# Designing a minibinder for a LysR substrate-binding domain

The target is a LysR substrate-binding domain-containing protein from Actinomycetes.

Target sequence: MHSTTLRVGFVPGVEPDRFMRRWKSGRREAWLELVPVPLSRQHAALAEGEVDMCFVRLPLPDGPATEALHMVPLWEERAAIVVGDENVLSLLDEIGEDDLAEETEIPAAHEDDAADRVAVVAAGVGYTRMPLSVARLHHRKDAVSRPLRDGTPTRIALAWPRAADDPVRQEFVGVVRGRTARSSR

Its site combines arginine-rich helices (R18, R21, R22, R136, R177), a strand from V72 to E76, and a loop from G178 to T180.

The 67-residue starting binder: MIVRFRYGDGPELELELEKDDLQEGMTFESYYRYMVELAKLDNPDVDINDPAARAFWRGVYEELKNQ

In silico complex, binder last:
Amino acid sequence: MHSTTLRVGFVPGVEPDRFMRRWKSGRREAWLELVPVPLSRQHAALAEGEVDMCFVRLPLPDGPATEALHMVPLWEERAAIVVGDENVLSLLDEIGEDDLAEETEIPAAHEDDAADRVAVVAAGVGYTRMPLSVARLHHRKDAVSRPLRDGTPTRIALAWPRAADDPVRQEFVGVVRGRTARSSR
Amino acid sequence: MIVRFRYGDGPELELELEKDDLQEGMTFESYYRYMVELAKLDNPDVDINDPAARAFWRGVYEELKNQ
Repeated sequence: MHSTTLRVGFVPGVEPDRFMRRWKSGRREAWLELVPVPLSRQHAALAEGEVDMCFVRLPLPDGPATEALHMVPLWEERAAIVVGDENVLSLLDEIGEDDLAEETEIPAAHEDDAADRVAVVAAGVGYTRMPLSVARLHHRKDAVSRPLRDGTPTRIALAWPRAADDPVRQEFVGVVRGRTARSSR
Repeated sequence: MIVRFRYGDGPELELELEKDDLQEGMTFESYYRYMVELAKLDNPDVDINDPAARAFWRGVYEELKNQ
């Protein structure tokens, strides 16, 4: 029945469990393997063949490697501010840029350092920015995340090489879209 | 939840949607853009400003939020 494996990467903040559940509930030509991919690796993992498809956070670098990808834009992620639980900003339901004027930002030093930045702000030092989905992933009792009012959202997309497109990959696209078995063709 | 939707003379899309398809904190506008992008995979002429489409997807969005 299953003669191949479809490896689908996903970056931090993406929660792909429902897609696995949908995949397993139907008849499939392949096994589905979900592969966590660090944000810093999302483009390279596709280019080097570590994964067959990937949930990526846009943008990807401009250039021929990105132009060689099918790209299905999916959902937006709200921008968020993370602060320690004793920071007065934790009392707001949403934080605006004007609320941050007197606060010290802890900026990203590396694409994959979100958990470290959460630890710093949880210790009471400043605030940091990340997608709300990433803040949720790194939840701590001593830190609070809030949507950034008017913040620029990020977008998740499903990407895979155009040259490798095939019925199995298209079947997974249908699963992500929620298409029923009757309409999956 | 099963929904069926058709843009103009295009093919009817049948989707099974669940609350988890609605991202935490997602506004209607973000959800609608997401549904339009998916529809364009089958119907490249989809008009993001179509009032009938917007009304349909607002109904779906509100129902998913209330689950």

All structures are predicted, and the binding outcomes are computed from them rather than measured. Each design mutates the incumbent, the best binder so far.

## L to M at position 41

Problem: In the binder's first helix, L41 rests against target V72 and R177. How does methionine compare?

Solution: It is predicted to bind worse. M41 keeps both partners, and contacts shift only modestly elsewhere, leaving the cause unclear.

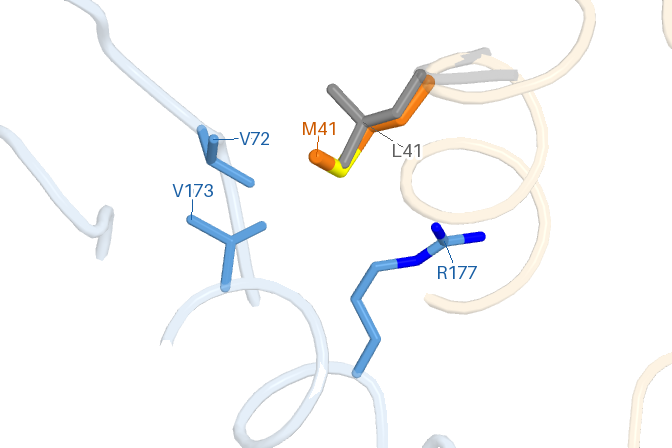
L to M at position 41 beside target V72, V173 and R177, with the old side chain gray, the new orange and target residues blue. Only one of the repeated predictions is pictured each time, with dashes for its possible hydrogen bonds; the text counts only contacts that most of the models share.

## R to Y at position 33

Problem: The binder's helical R33 forms a salt bridge with target E76, near the like-charged R155. What does tyrosine do?

Solution: The calculation strongly disfavors it and finds no reliable pose. Losing the bridge probably outweighs any relief from repulsion.

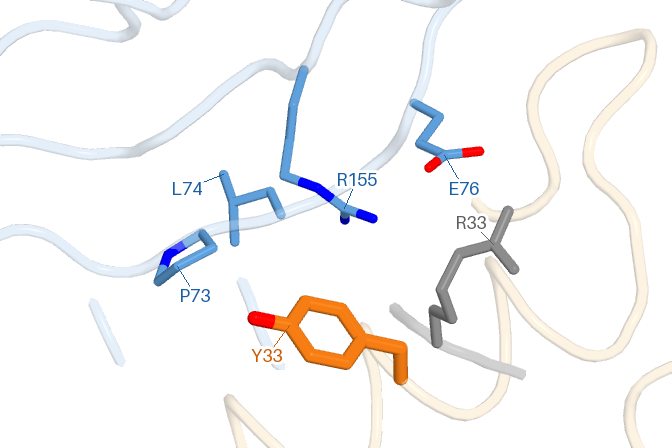
R to Y at position 33, near target E76 and R155.

## E to R at position 18, E to R at 37, L to F at 41, D to E at 42

Problem: Binder E18 pairs with target R21 and R22, and D42 with R177 and R179. Binder E37 touches target P73, while L41 meets V72 and R177. What if all four change?

Solution: The design falls far behind in the prediction, without a dependable placement. Adding arginines against an arginine-rich surface may repel it, though no mutation is isolated.

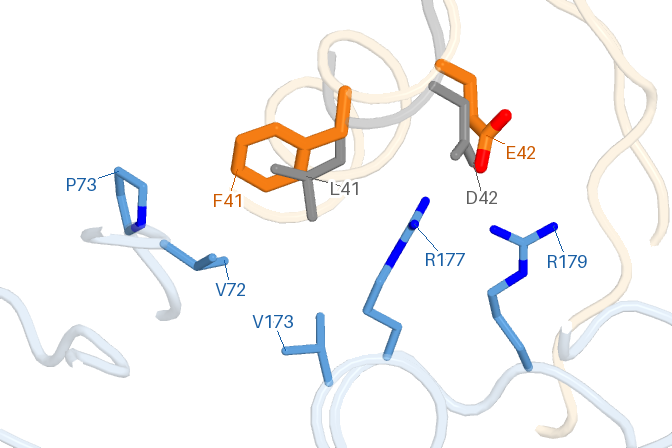
L to F at position 41 and D to E at 42, overlaid on the earlier pose near target V72, R177 and R179.

## I to L at position 2, L to M at 13, M to F at 26, L to V at 41

Problem: Binder I2 grazes target T180, L13 grazes R177 and R179, M26 lies on W75, and L41 contacts V72 and R177. Are these hydrophobic residues interchangeable?

Solution: The predicted effect is negative. Binder F26 still meets target W75, but the shorter V41 misses V72, and S30 loses its hydrogen bond to E76. Either loss could contribute.

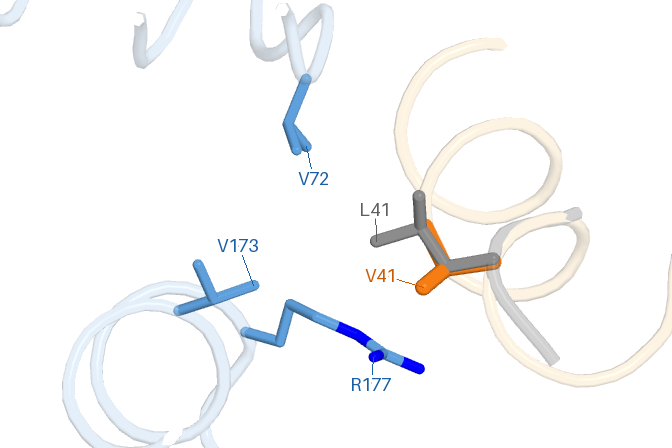
L to V at position 41, near target V72 and R177.

## E to Y at position 14

Problem: On the binder's second strand, E14 packs against target T180 and hydrogen-bonds to it and S183, partly through backbone atoms. How does a ring fare?

Solution: Tyrosine is predicted to diminish binding. It only leans on target R182, suggesting that its bulk disrupts the bonding.

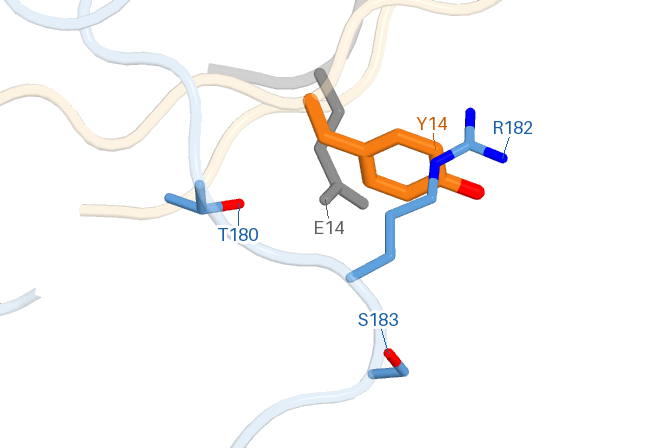
Y replacing E at position 14, near target T180, R182 and S183.

## Q to E at position 23

Problem: The binder's loop residue Q23 sits against target W75. What does a negative charge change?

Solution: The calculation favors it, making this the incumbent. E23 keeps the packing, hydrogen-bonds to target W75 and bridges to R136. Glutamate likely adds attraction while preserving the shape.

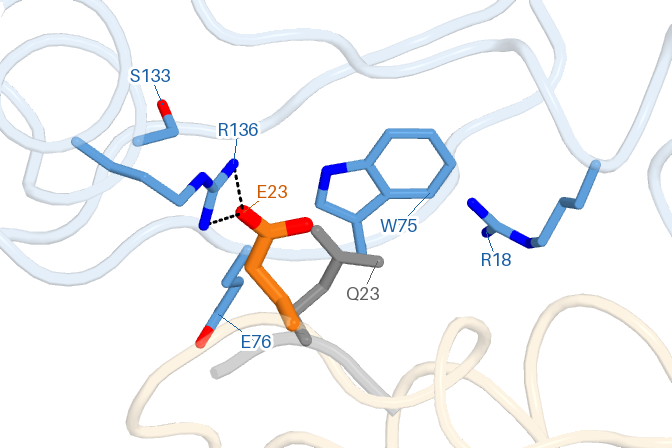
Q to E at position 23, near target W75 and R136.

## E to V at position 24

Problem: Next door, binder E24 touches target L132 and forms a salt bridge with R136. What happens with valine?

Solution: It is predicted to boost binding and is kept. V24 nestles against target L132, S133 and R136. With binder E23 already pairing with that arginine, nonpolar packing may be worth more than another acid.

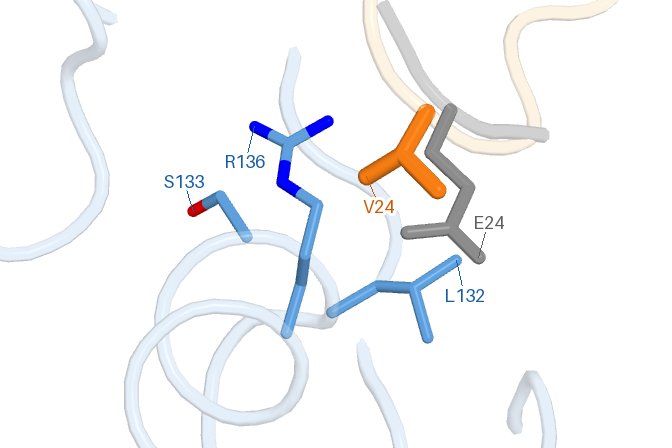
E to V at position 24, beside target L132, S133 and R136.

## D to Q at position 21

Problem: Binder D21, in the same loop, bridges to target R18 and R22. Can a neutral amide substitute?

Solution: Predicted binding is far worse, and the docking becomes uncertain. Glutamine cannot form salt bridges, so this acid appears to be an anchor.

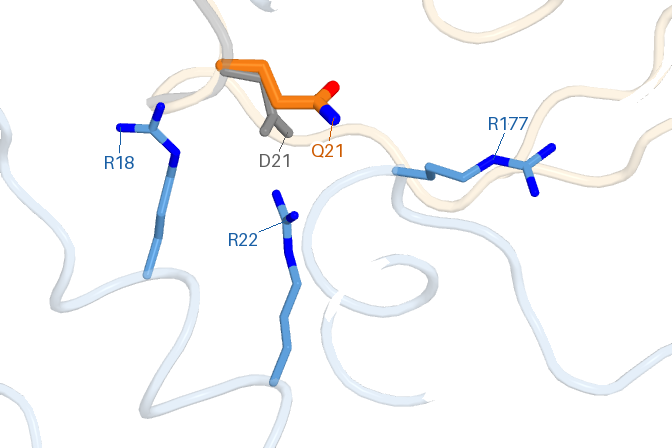
D to Q at position 21, near target R18 and R22.

## L to Y at position 15, E to D at 18, D to W at 21, L to E at 41

Problem: Binder L15 lies along target G178 and R179, E18 and D21 engage the R18, R21 and R22 cluster, and L41 meets V72 and R177. How does this combination fare?

Solution: The predicted effect is strongly negative. Binder W21 packs against target R22, R177 and G178, but positions 18 and 21 lose their salt bridges, a plausible cause. Binder Y15 also misses target G178, and E41 misses V72.

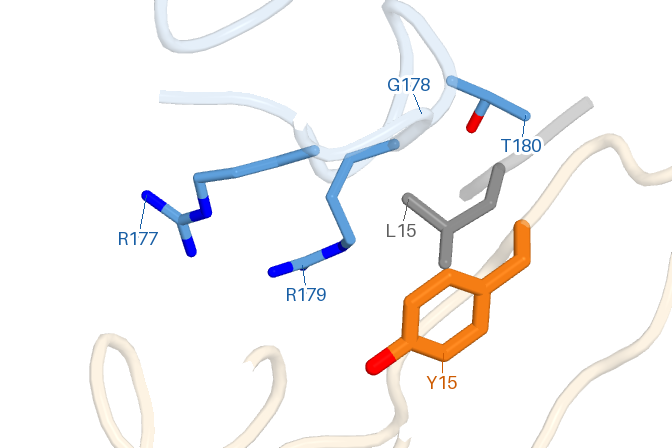
L to Y at position 15, near target G178 and R179.

## L to N at position 15, E to D at 16, E to R at 23, L to Q at 41

Problem: Binder L15 and E16 meet target G178, the latter through a backbone hydrogen bond. Binder E23 engages target W75 and R136, and L41 touches V72 and R177. What follows from replacing them?

Solution: The calculation heavily disfavors the design and cannot place it reliably. Reversing the charge facing target R136 is one suspect, and making two leucines polar is another.

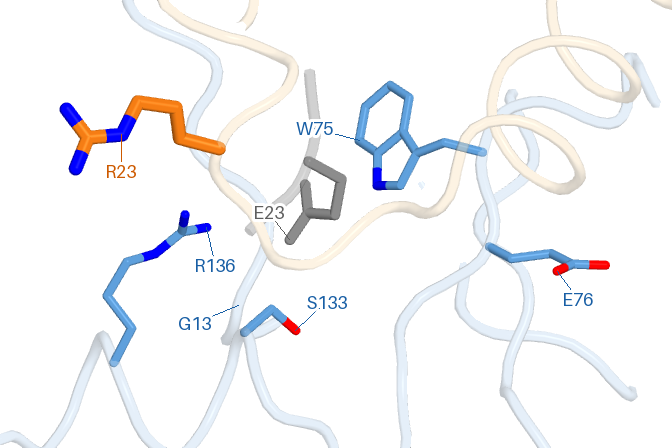
E to R at position 23, overlaid on the earlier pose near target W75 and R136.

## L to S at position 13, E to D at 14, D to I at 20, E to I at 23

Problem: Binder L13 makes only glancing contacts. Binder E14 bonds to target T180, R182 and S183, D20 to R18 and R21, and E23 to W75 and R136. What do these mutations yield?

Solution: The design is predicted to bind much worse, with no trustworthy pose. The isoleucines remove two salt-bridging acids, which may explain it.

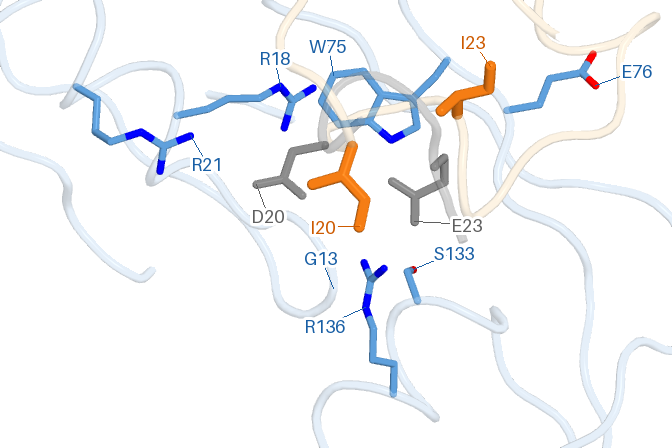
D to I at position 20 and E to I at 23, overlaid on the earlier pose near target R18, R21 and R136.

## E to T at position 18, E to R at 23, E to I at 37, A to H at 39

Problem: Binder E18 bridges to target R21 and R22, and E23 to R136. Binder E37 brushes target P73 and R155, and A39 brushes R177. How does this set compare?

Solution: It comes out far behind in the prediction, its pose unresolved. Removing three acids and adding an arginine probably suits this positive surface poorly.

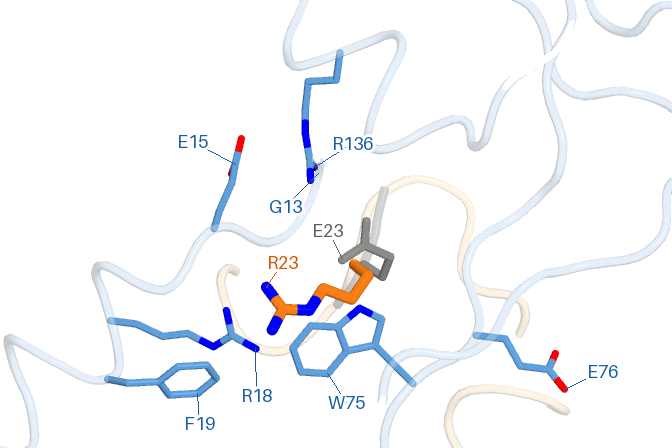
E to R at position 23, overlaid on the earlier pose near target R18, W75 and R136.

## Y to V at position 34

Problem: From the binder's first helix, Y34 covers target L74 and W75. What does a smaller side chain do?

Solution: Valine is predicted to diminish binding sharply. It reaches only target L74, and binder E23 loses its bonds to W75 and R136. The ring may support that neighboring network.

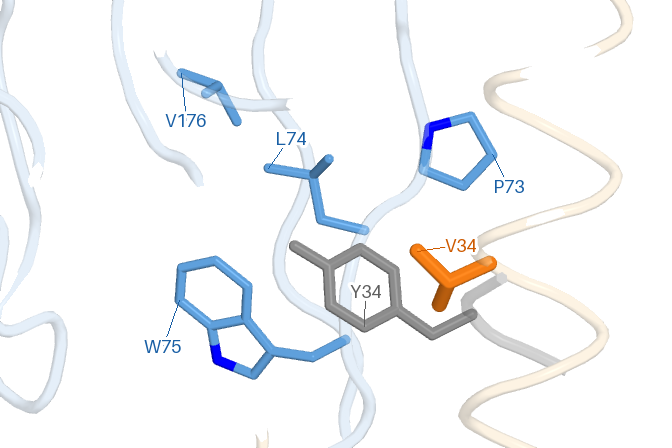
Y to V at position 34, near target L74 and W75.

## E to D at position 14, E to Y at 18, D to E at 20, V to A at 24

Problem: Binder E14 bonds to target T180, R182 and S183, E18 to R21 and R22, and D20 to R18 and R21. Binder V24 contacts target L132, S133 and R136. What is the joint effect?

Solution: The calculation strongly disfavors it. Binder E20 bridges to target R21 and R22, but Y18 forms no salt bridge, D14 loses S183, and A24 hardly reaches R136. These losses may add up.

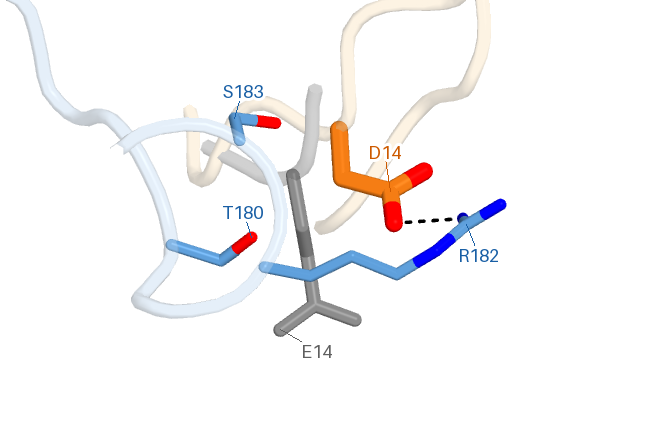
E to D at position 14, near target T180, R182 and S183.

## L to E at position 13, E to D at 18, D to E at 20, V to A at 60

Problem: Binder L13 skims target R177, R179 and S183, while E18 and D20 engage the R18, R21 and R22 cluster. V60, in the binder's second helix, has no stable target contact. How do these mutations fare?

Solution: Predicted to bind better, this design becomes the incumbent with all four. Binder E13 gains a bridge to target R177, D18 and E20 retain their predecessors' bridges, and Y34 now hydrogen-bonds to R18. Some contacts with the target's G178 to T180 loop disappear. The added charge pair may help, but credit cannot be assigned.

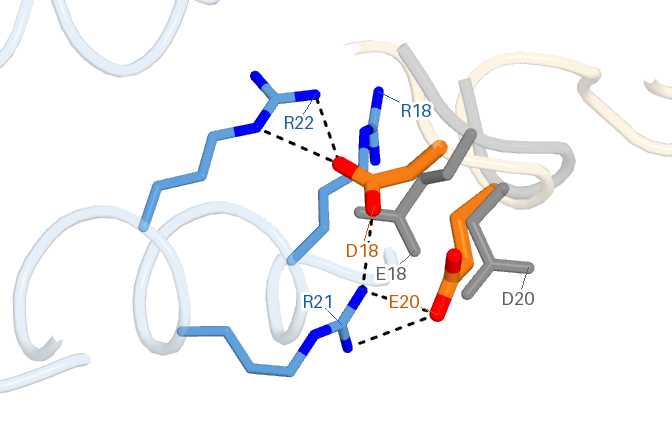
E to D at position 18 and D to E at 20, near target R18, R21 and R22.

## G to E at position 25

Problem: The binder's loop residue G25 lightly touches target R78 and L132. What does a side chain do here?

Solution: The predicted effect is strongly negative. The pose changes, and E25 finds no lasting partner. The loop may need glycine's smallness or flexibility.

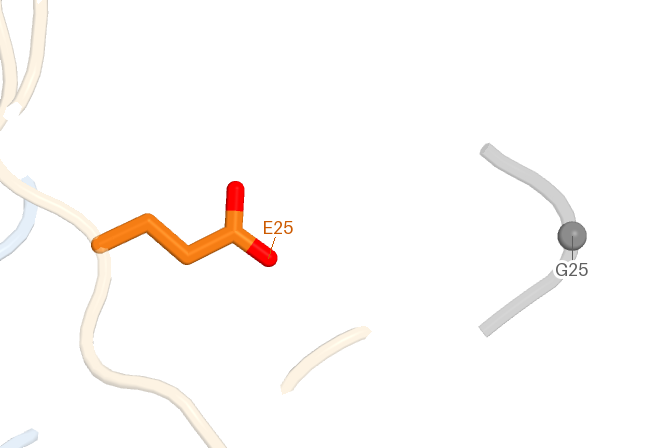
G to E at position 25, with the old binder overlaid on the new pose and no target residue close enough to draw.

## Y to R at position 34

Problem: Binder Y34 covers target L74 and W75 and hydrogen-bonds to R18. Can arginine fill that role?

Solution: It is predicted to bind far worse. R34 keeps the packing but loses the hydrogen bond, while binder E23 loses its bridge to target R136 and V24 leaves L132. As with valine, removing the ring seems to unsettle the loop.

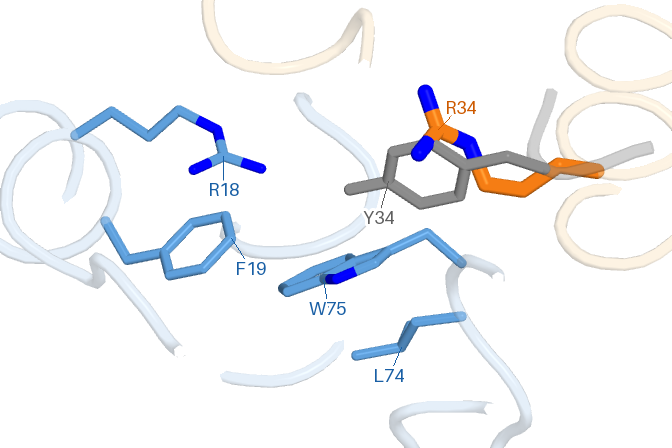
Y to R at position 34, near target R18, L74 and W75.

## E to Q at position 14

Problem: Binder E14 touches and hydrogen-bonds to target T180. Does its charge matter?

Solution: The prediction is essentially unchanged, and the incumbent stays. Q14 keeps the bond and adds one to target S183 involving the backbone. Shape and polarity seem to matter more than charge.

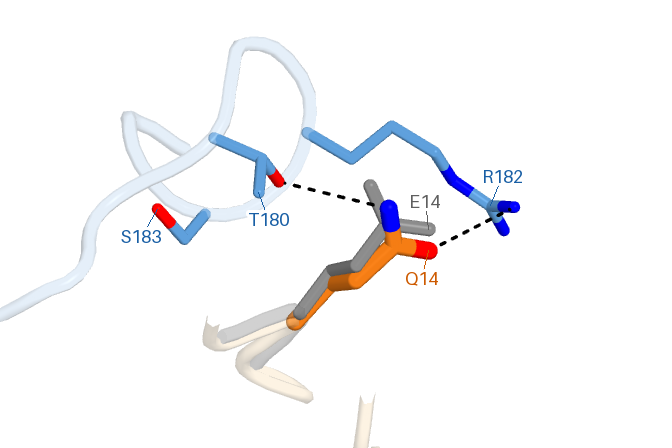
E to Q at position 14, near target T180 and S183.

## What the target wants

The best design carries E13, D18, E20, E23, V24 and A60, and is predicted to bind far better than the start.

Final sequence: MIVRFRYGDGPEEELELDKEDLEVGMTFESYYRYMVELAKLDNPDVDINDPAARAFWRGAYEELKNQ

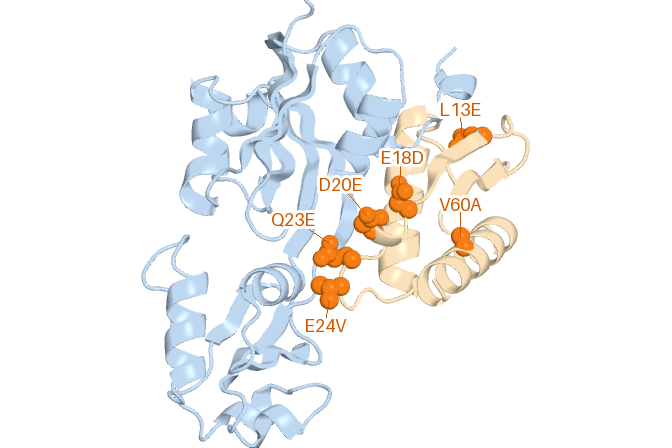
The final complex, with the target pale blue, the binder pale orange and side chains that differ from the start as orange spheres.

The predictions favor acids facing the target's arginines. Binder D21 and E23 have the clearest support, with further bridges from positions 13, 18, 20 and 42. The opposite charge suits binder R33, which faces target E76.

They also favor tyrosine at binder position 34 against target L74 and W75, valine at 24 against L132, leucine at 41 against V72, and glycine at 25. Position 14 accepts glutamate or glutamine beside target T180.

The calculations advise against stripping acids from the arginine cluster, placing positive charges opposite target arginines, adding bulk at binder positions 14 or 25, and replacing the ring at 34.